The target is a bacterial protein of the nitroreductase family, enzymes that typically use a flavin cofactor to reduce their substrates. Its sequence, which may be one domain of a longer protein, is numbered from the first residue shown:
MNFSDDIYEIIKTRRSIRFFKEQDIPNELLEKIMENAIWAPSGKNFQNWHFYVLKREKLIEFTKVYKEFWQYVRPTLEGKLKPKIIELTGKFFGNIGNAPVVILAFSDIIPGEEPITSMGSVFLAIQNLLLLAHKEGLGTCVLGRVEQKAEAVKKLLGVEDKEFLCGIALGYSNYDKTPPAPPRKEDRIHWL

The site combines three kinds of surface. Helices supply Asn27, Glu28, Leu30, Glu31, Met34, Glu35, Ile38, Glu57 and Lys58; a strand supplies Phe51 to Lys55; loops add Asp24, Arg56 and Gly158. Acids, bases and greasy patches therefore lie side by side. Everything here, the structures as well as the outcomes, is computed; no assay stands behind it.

The binder is a nanobody, a single antibody domain that reaches its target mainly through three loops, CDR1, CDR2 and CDR3. It is numbered straight along its chain, not by an antibody scheme:
QVQLQESGGGLVQAGGSLRLSCAASGGITDFPSMAWFRQAPGKAREFAAGISYAGIRIDYEDSVKGRFTISRDNAKNTMYLQMNSLKPEDTAVYYCAASDVLVLNLKESLKLFDYWGKGTQVTVSS

Structure prediction before any mutation:
Amino acid sequence: MNFSDDIYEIIKTRRSIRFFKEQDIPNELLEKIMENAIWAPSGKNFQNWHFYVLKREKLIEFTKVYKEFWQYVRPTLEGKLKPKIIELTGKFFGNIGNAPVVILAFSDIIPGEEPITSMGSVFLAIQNLLLLAHKEGLGTCVLGRVEQKAEAVKKLLGVEDKEFLCGIALGYSNYDKTPPAPPRKEDRIHWL
Amino acid sequence: QVQLQESGGGLVQAGGSLRLSCAASGGITDFPSMAWFRQAPGKAREFAAGISYAGIRIDYEDSVKGRFTISRDNAKNTMYLQMNSLKPEDTAVYYCAASDVLVLNLKESLKLFDYWGKGTQVTVSS
Repeated sequence: MNFSDDIYEIIKTRRSIRFFKEQDIPNELLEKIMENAIWAPSGKNFQNWHFYVLKREKLIEFTKVYKEFWQYVRPTLEGKLKPKIIELTGKFFGNIGNAPVVILAFSDIIPGEEPITSMGSVFLAIQNLLLLAHKEGLGTCVLGRVEQKAEAVKKLLGVEDKEFLCGIALGYSNYDKTPPAPPRKEDRIHWL
Repeated sequence: QVQLQESGGGLVQAGGSLRLSCAASGGITDFPSMAWFRQAPGKAREFAAGISYAGIRIDYEDSVKGRFTISRDNAKNTMYLQMNSLKPEDTAVYYCAASDVLVLNLKESLKLFDYWGKGTQVTVSS
């Protein structure tokens, strides 16, 4: 399979993948992706990101914690989504689509720094991560945090002095073809 | 079940050298992270050196930097610690540790390491 070297195509073809093969991801590839993902800008060059790449037993431990997120998420979806979509979402929370890797993203807590700036800096590195993974033939999905369970995630890793932001599931896609792009809304760019 | 077995400890005179080995067996052994921790008498267990699977990330505790060299041979599922210019304060039980977590800073929490060896004694005489 030939992967594009065109950054425009990489950006436009990246999708959230929620169904993964059980195929393991080589450690060397994960290290390559992570070492390049951290080449993002940050407020005052704090580089306040911390990434924890979970495999195997540690991933199993996280998956048990993540499964508990569903009880807090489900009520926010009822009445807003079709029942079938809610059911499929709940199944994803049960096993993270069989992802063999999850990356947990944290931020340093920087006194006096606006939280939006600190979190924004980490998400710049996360976007690099998503694009790099896609370039290497991996699918990704950003896993939203659940405030009620953030302390459980911190305890799992022993990182109580940092703020948990989100998880990122990684794996080889188990779709036959890349899911189609949702259409871009035309009223979001304002040329003045 | 994964087993980590340390070897190479012993008694050595100050200024001497030792090479510790940690062989991994009994399961999946291509750990994203491996490390050496040490525990001196009456002290907490502390990080000494750590290495990622591909060796792109290597970290040392400040007091051993320049004297200790960590490495791993993934074909043999073995990690090493070459300890040179040993000092009496290096006297400790040295523990091999491994993790299913890759981190960019290997000096992180002990909690990130779920697999531990039983330790090997290193004694440095004056």

In the starting model, CDR2 lies along the target's Glu28, Glu31 and Glu35, while CDR3 runs beside the strand and CDR1 sits near Arg56. This design is the first baseline, and each step is judged against the baseline of its moment.

What happens when one CDR2 swap, Ala54Arg, joins two in CDR3, Asp100Leu and Val101Thr?

Prediction: binding is greatly reduced, and the baseline stays. Before the swaps, Ala54 makes a backbone hydrogen bond to the target's Glu31, Asp100 bonds with the backbones of Lys55 and Glu57, and Val101 packs on Tyr52, Leu54 and Lys58. The new model places none of the three reliably. One likely factor is that Leu100 has no polar side chain to replace the aspartate's bond, but the swaps can't be judged separately.

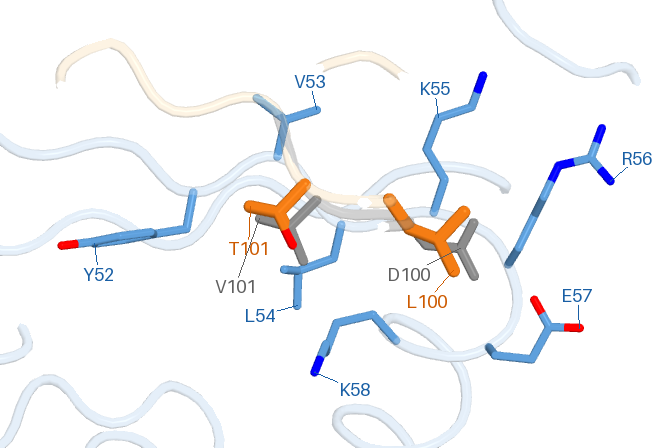
Asp100Leu and Val101Thr near the target's Tyr52, Leu54, Lys55 and Glu57, with the old side chains gray, the new ones orange and the target's residues blue. Throughout, dashed lines are the polar contacts of just the one model drawn; some don't hold up in repeat predictions, and the text doesn't count them.

Can a larger ring in CDR1 work alongside two changes in CDR3: Pro32Tyr, Leu104Asn and Asp114Met?

Prediction: this is a poorer predicted binder, so the baseline is kept. Tyr32 gains ground, spreading from Lys55 alone to Asn27, Leu30 and Val53 as well. Asn104 gives up the leucine's packing on Ile38 for a hydrogen bond to the backbone of Trp49, and Met114 still touches Lys58 but can't form the aspartate's salt bridge. The lost charge pairing may outweigh the wider CDR1 contact, though the trio doesn't show which swap costs most.

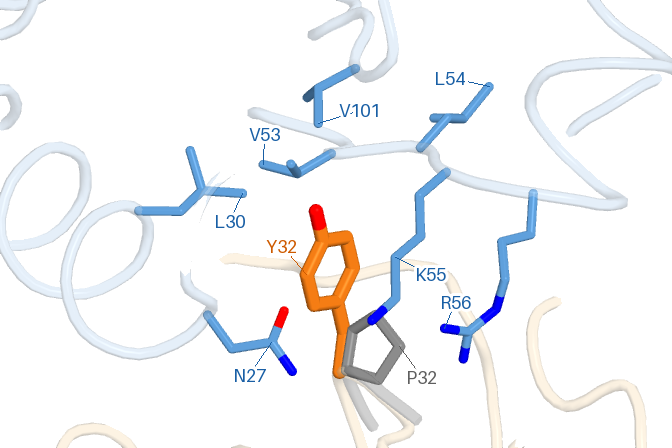
Pro32Tyr beside the target's Asn27, Leu30, Val53 and Lys55.

Position 54 faces two target acids, Glu28 and Glu31. Does a histidine suit it, as Ala54His?

Prediction: the effect is strongly negative, and the baseline doesn't change. His54 keeps the backbone hydrogen bond to Glu31 and touches both glutamates. Around it, however, Ser52 loses its hydrogen bond to Glu31 and Tyr53 loses its packing on Glu28. The bulkier side chain probably disturbs its neighbors in a tight spot.

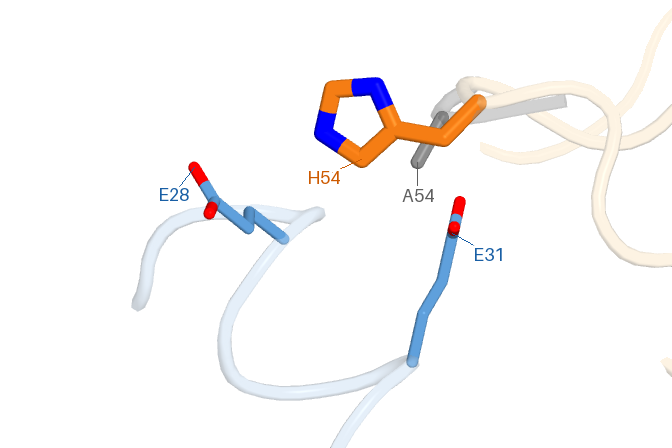
Ala54His facing the target's Glu28 and Glu31.

How much does the ring of Pro32 matter in CDR1? The step is Pro32Ala.

Prediction: binding is much reduced, and the swap is not carried forward. Pro32 packs on the target's Lys55, whereas Ala32 only grazes Asn27 and Glu31. Nearby, Asp100 gains a salt bridge with Arg56 but loses its hydrogen bonds to Lys55 and Glu57. The smaller side chain plausibly leaves this edge underfilled.

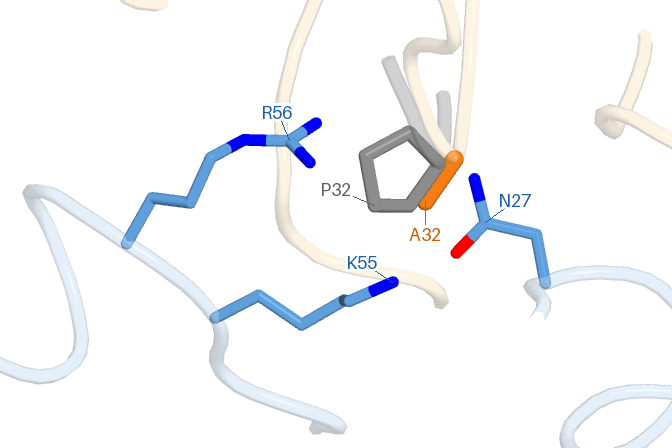
Pro32Ala near the target's Asn27, Lys55 and Arg56.

What if polar groups replace Ile28 and Asp100 while a CDR3 leucine is trimmed: Ile28Asn, Asp100His and Leu112Val?

Prediction: this is a better predicted binder, and all three swaps enter the baseline. Asn28 still packs on Arg56 and adds a hydrogen bond to Glu57. His100 keeps the backbone pairing with Lys55 and also bonds to Glu57. Val112 holds on to Tyr52 but gives up Leu157. The new polar contacts with Glu57 may drive the gain, but the three swaps arrive together, so none can be credited alone.

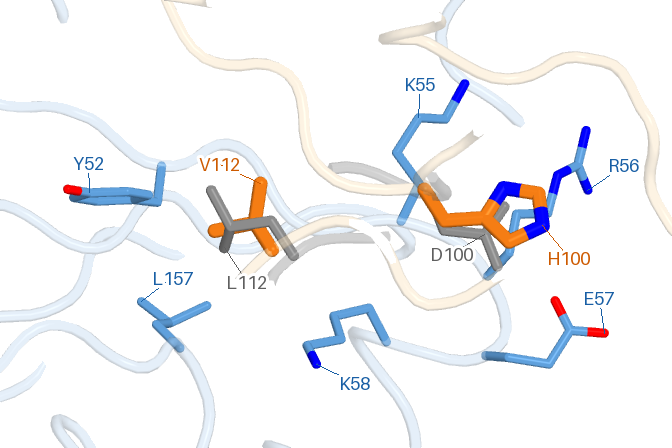
Asp100His and Leu112Val among the target's Tyr52, Lys55, Arg56, Glu57 and Leu157.

Ser52 in CDR2 hydrogen-bonds to the target's Glu31. Does one extra methyl group matter, in Ser52Thr?

Prediction: binding is improved, and Thr52 joins the baseline. The hydrogen bond to Glu31 remains. Elsewhere, Ile56 gains a backbone hydrogen bond to Glu31 and Leu102 reaches Leu30, while Arg57 loses some packing on Glu35 but keeps its salt bridge. Threonine retains serine's hydroxyl and adds a little bulk, which probably helps this part of the loop settle.

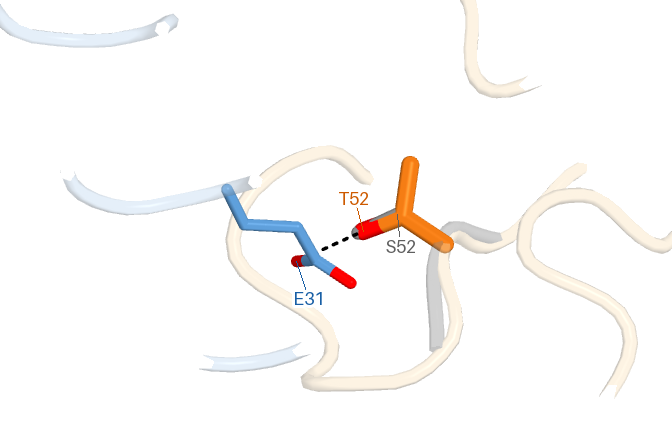
Ser52Thr at the target's Glu31.

Do more hydrophobic bulk and a stiffer loop help? This step combines Ala54Leu, Val103Ile and Leu106Pro.

Prediction: the design becomes a far poorer predicted binder, and the baseline stands. Leu54 adds contact with Glu31, but Ile103 loses the valine's packing on Tyr52. Position 106 has no lasting target contact before or after. Farther off, Asn28 loses its bond to Glu57 and Asp30 its salt bridge with Arg56. The extra bulk may fit poorly, but the combination hides each swap's share.

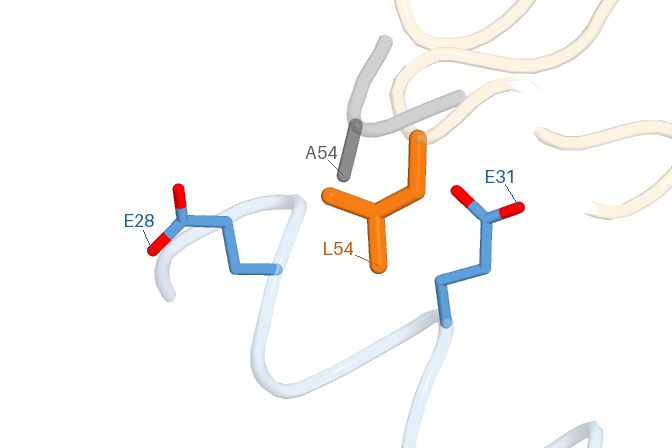
Ala54Leu, from the combined step, beside the target's Glu28 and Glu31.

Leucine and isoleucine contain the same atoms in different arrangements. Can they trade places at the tip of CDR3, in Leu104Ile?

Prediction: binding is reduced, and Leu104 stays in the baseline. It packs on the target's Met34 and Ile38, while Ile104 makes only slight contact with Met34, Glu35 and Ile38. Since size and greasiness hardly change, the side chain's shape is the likely reason.

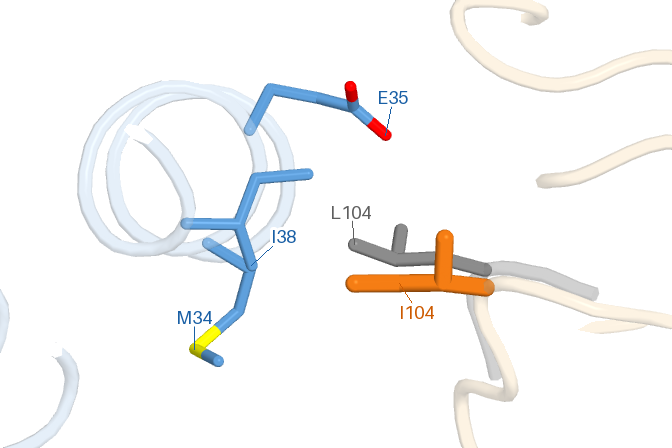
Leu104Ile near the target's Met34, Glu35 and Ile38.

What does Ala54Leu do when it is the only swap?

Prediction: the effect is negative, and Ala54 remains in the baseline. Leu54 keeps the backbone hydrogen bond to Glu31 and packs on both Glu28 and Glu31. In exchange, Ile56 loses its backbone bond and its packing on Glu31, and His100 loses packing on Glu57. A greasy side chain beside two acids is probably a poor trade for those contacts.

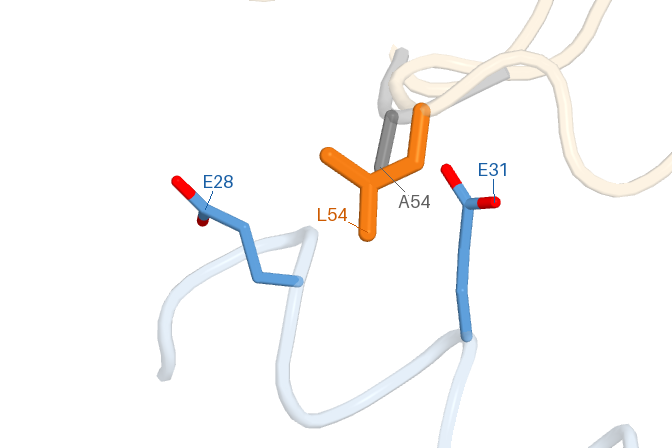
Ala54Leu, as a single swap, against the target's Glu28 and Glu31.

Leu102 sits in the middle of the CDR3 contact with the strand. How does it take the swap Leu102Ile?

Prediction: binding falls sharply, and the baseline keeps its leucine. Ile102 still packs on Leu30 and Val53 and still pairs with Val53 through the backbone; only the packing on Glu31 disappears. That single loss doesn't account for so large a drop, although a shape mismatch is possible.

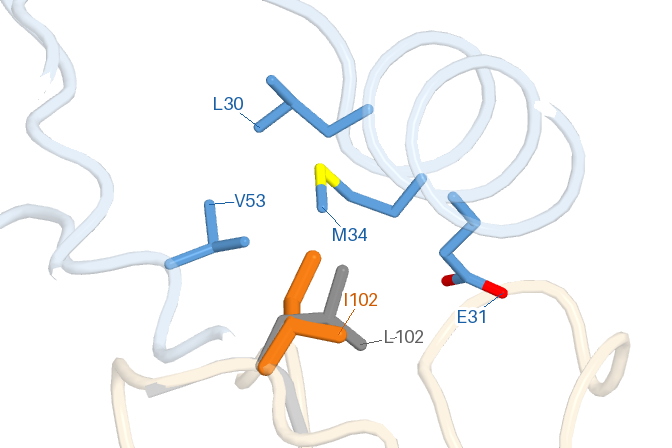
Leu102Ile among the target's Leu30, Glu31, Met34 and Val53.

Can changes in two loops balance one another: Pro32Ala in CDR1 with Ala54Leu and Ile56Leu in CDR2?

Prediction: this is a poorer predicted binder, and the baseline is unchanged. Ala32 loses the proline's light touch on Lys55. Leu54 adds packing on Glu31, and Leu56 keeps every contact that Ile56 makes with Glu31 and Glu35. Meanwhile, His100 loses its hydrogen bonds to Lys55 and Glu57, and Asn28 loses its own to Glu57. Those lost polar contacts may explain the decline, but not which swap causes it.

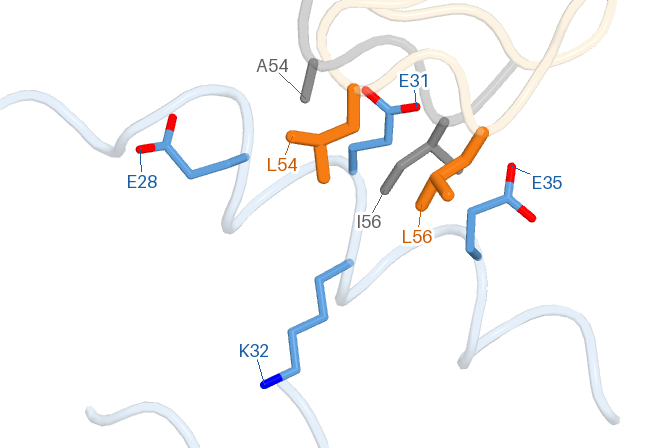
Ile56Leu and Ala54Leu near the target's Glu28, Glu31 and Glu35.

Does a residue that makes no lasting contact still matter? The step is Leu106Pro, in CDR3.

Prediction: binding is reduced, and Leu106 stays in the baseline. Neither side chain holds a steady place on the target, yet Leu104 loses its packing on Ile38 and Ile56 loses its backbone bond to Glu31. Proline restricts the backbone, so it may alter how the loop presents its other residues.

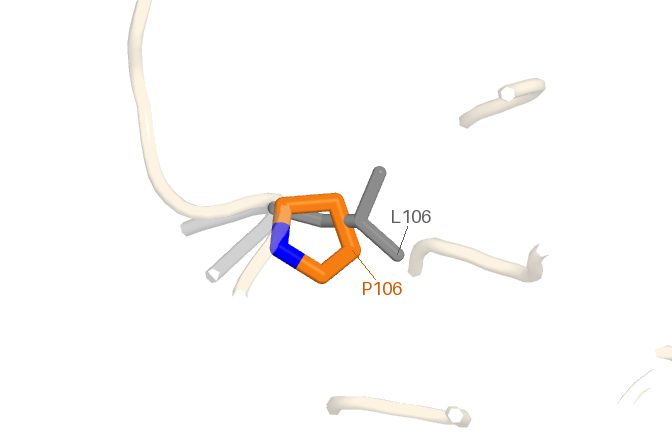
Leu106Pro in CDR3, with no target residue close enough to be drawn.

How do longer or larger side chains fare at three positions at once: Gly55Arg, Val101Gln and Leu104Tyr?

Prediction: the effect is strongly negative, and none of the swaps is kept. In the baseline, Gly55 only brushes Glu31, Val101 packs on Tyr52, Leu54 and Lys58, and Leu104 covers Met34 and Ile38. The model can't settle the replacements with any confidence. Added size and polarity may suit these close contacts badly, but the three effects remain entangled.

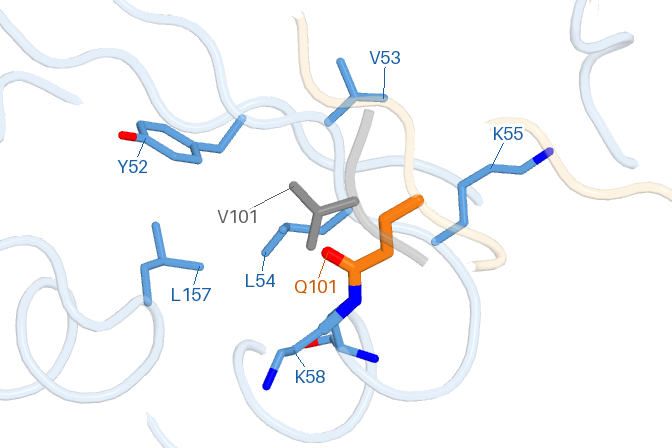
Val101Gln near the target's Tyr52, Leu54 and Lys58.

What about three exchanges among greasy residues: Ile56Leu, Val103Ile and Leu104Ile?

Prediction: this is a much poorer predicted binder, and the baseline holds. Leu56 preserves the contacts with Glu31 and Glu35. Ile103, however, loses Tyr52, and Ile104 only skims Met34, Glu35 and Phe51 where the leucine packs firmly. The weaker CDR3 packing is a likely contributor, with no way to divide the blame.

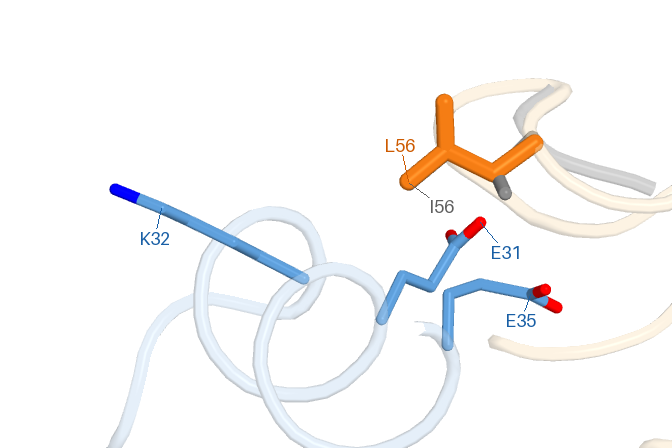
Ile56Leu beside the target's Glu31, Lys32 and Glu35.

Tyr53 lies near two target glutamates. Could a positive charge serve there, as Tyr53Lys?

Prediction: binding is greatly reduced, and Tyr53 stays in the baseline. The tyrosine packs on Asn27 and Glu28 while its backbone bonds to Glu31. Lys53 has no dependable position in the model, so its contacts can't be read. Losing the broad aromatic ring is the probable cost, one that charge doesn't appear to repay.

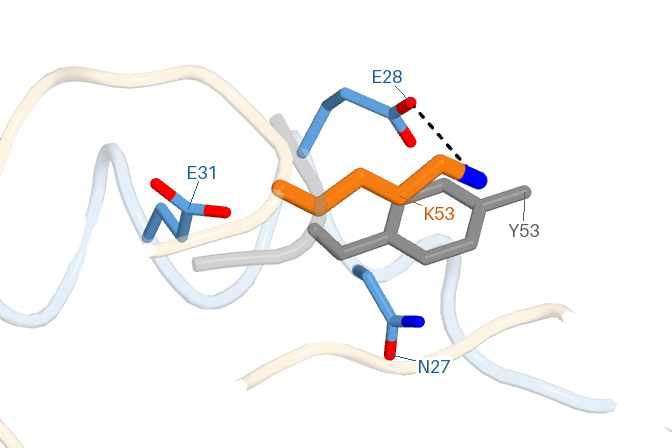
Tyr53Lys near the target's Asn27, Glu28 and Glu31.

His100 touches both Arg56 and Glu57. What does a full positive charge do there, in His100Arg?

Prediction: binding is essentially unchanged, and the baseline keeps His100. Arg100 retains the backbone pairing with Lys55 and replaces the hydrogen bond to Glu57 with a salt bridge. It also brings its charge close to the target's Arg56. Attraction to one neighbor and repulsion from the other may roughly cancel.

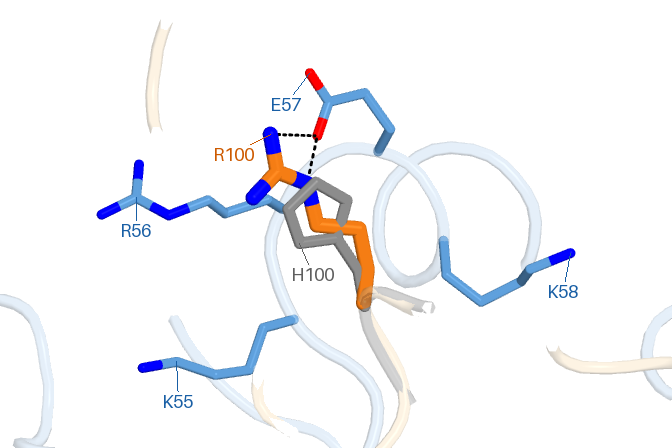
His100Arg between the target's Arg56 and Glu57, with Lys55 and Lys58 nearby.

The last baseline is the best predicted design overall. It differs from the start by Ile28Asn, Ser52Thr, Asp100His and Leu112Val:
QVQLQESGGGLVQAGGSLRLSCAASGGNTDFPSMAWFRQAPGKAREFAAGITYAGIRIDYEDSVKGRFTISRDNAKNTMYLQMNSLKPEDTAVYYCAASHVLVLNLKESLKVFDYWGKGTQVTVSS

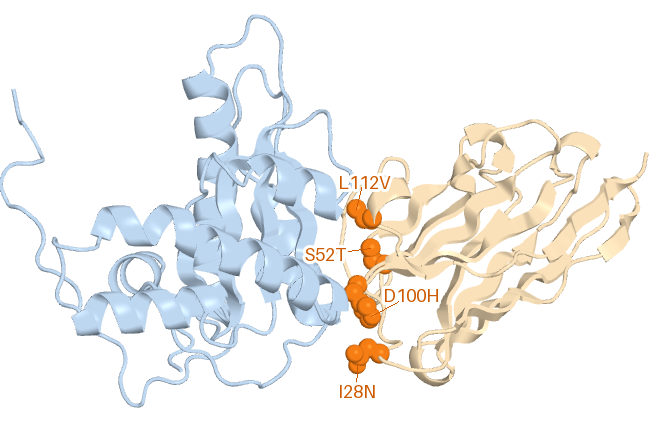
The whole final complex, with the target pale blue, the binder pale orange and the side chains that differ from the start shown as orange spheres.

What, then, does this target want from a binder? Along the acidic helix, the predictions favor a small residue at 54, since His and Leu each lower predicted binding alone. They favor aromatic Tyr53 over lysine, and Thr52, whose hydroxyl bonds to Glu31. In CDR3, they favor leucine at 102 and 104, where even isoleucine does worse. Val101 and Val103 pack well on the strand, but their replacements are tried only in groups, so that advice is more tentative.

Near Arg56 and Glu57, position 100 accepts His or Arg about equally. Asn28 and Val112 belong to a successful group without individual proof. Pro32 is favored over alanine, and Asp114 offers a salt bridge to Lys58, though its loss is tested only in company. The predictions advise against bulk at 54, against proline at 106 despite its lack of direct contact, and against assuming that similar greasy side chains are interchangeable.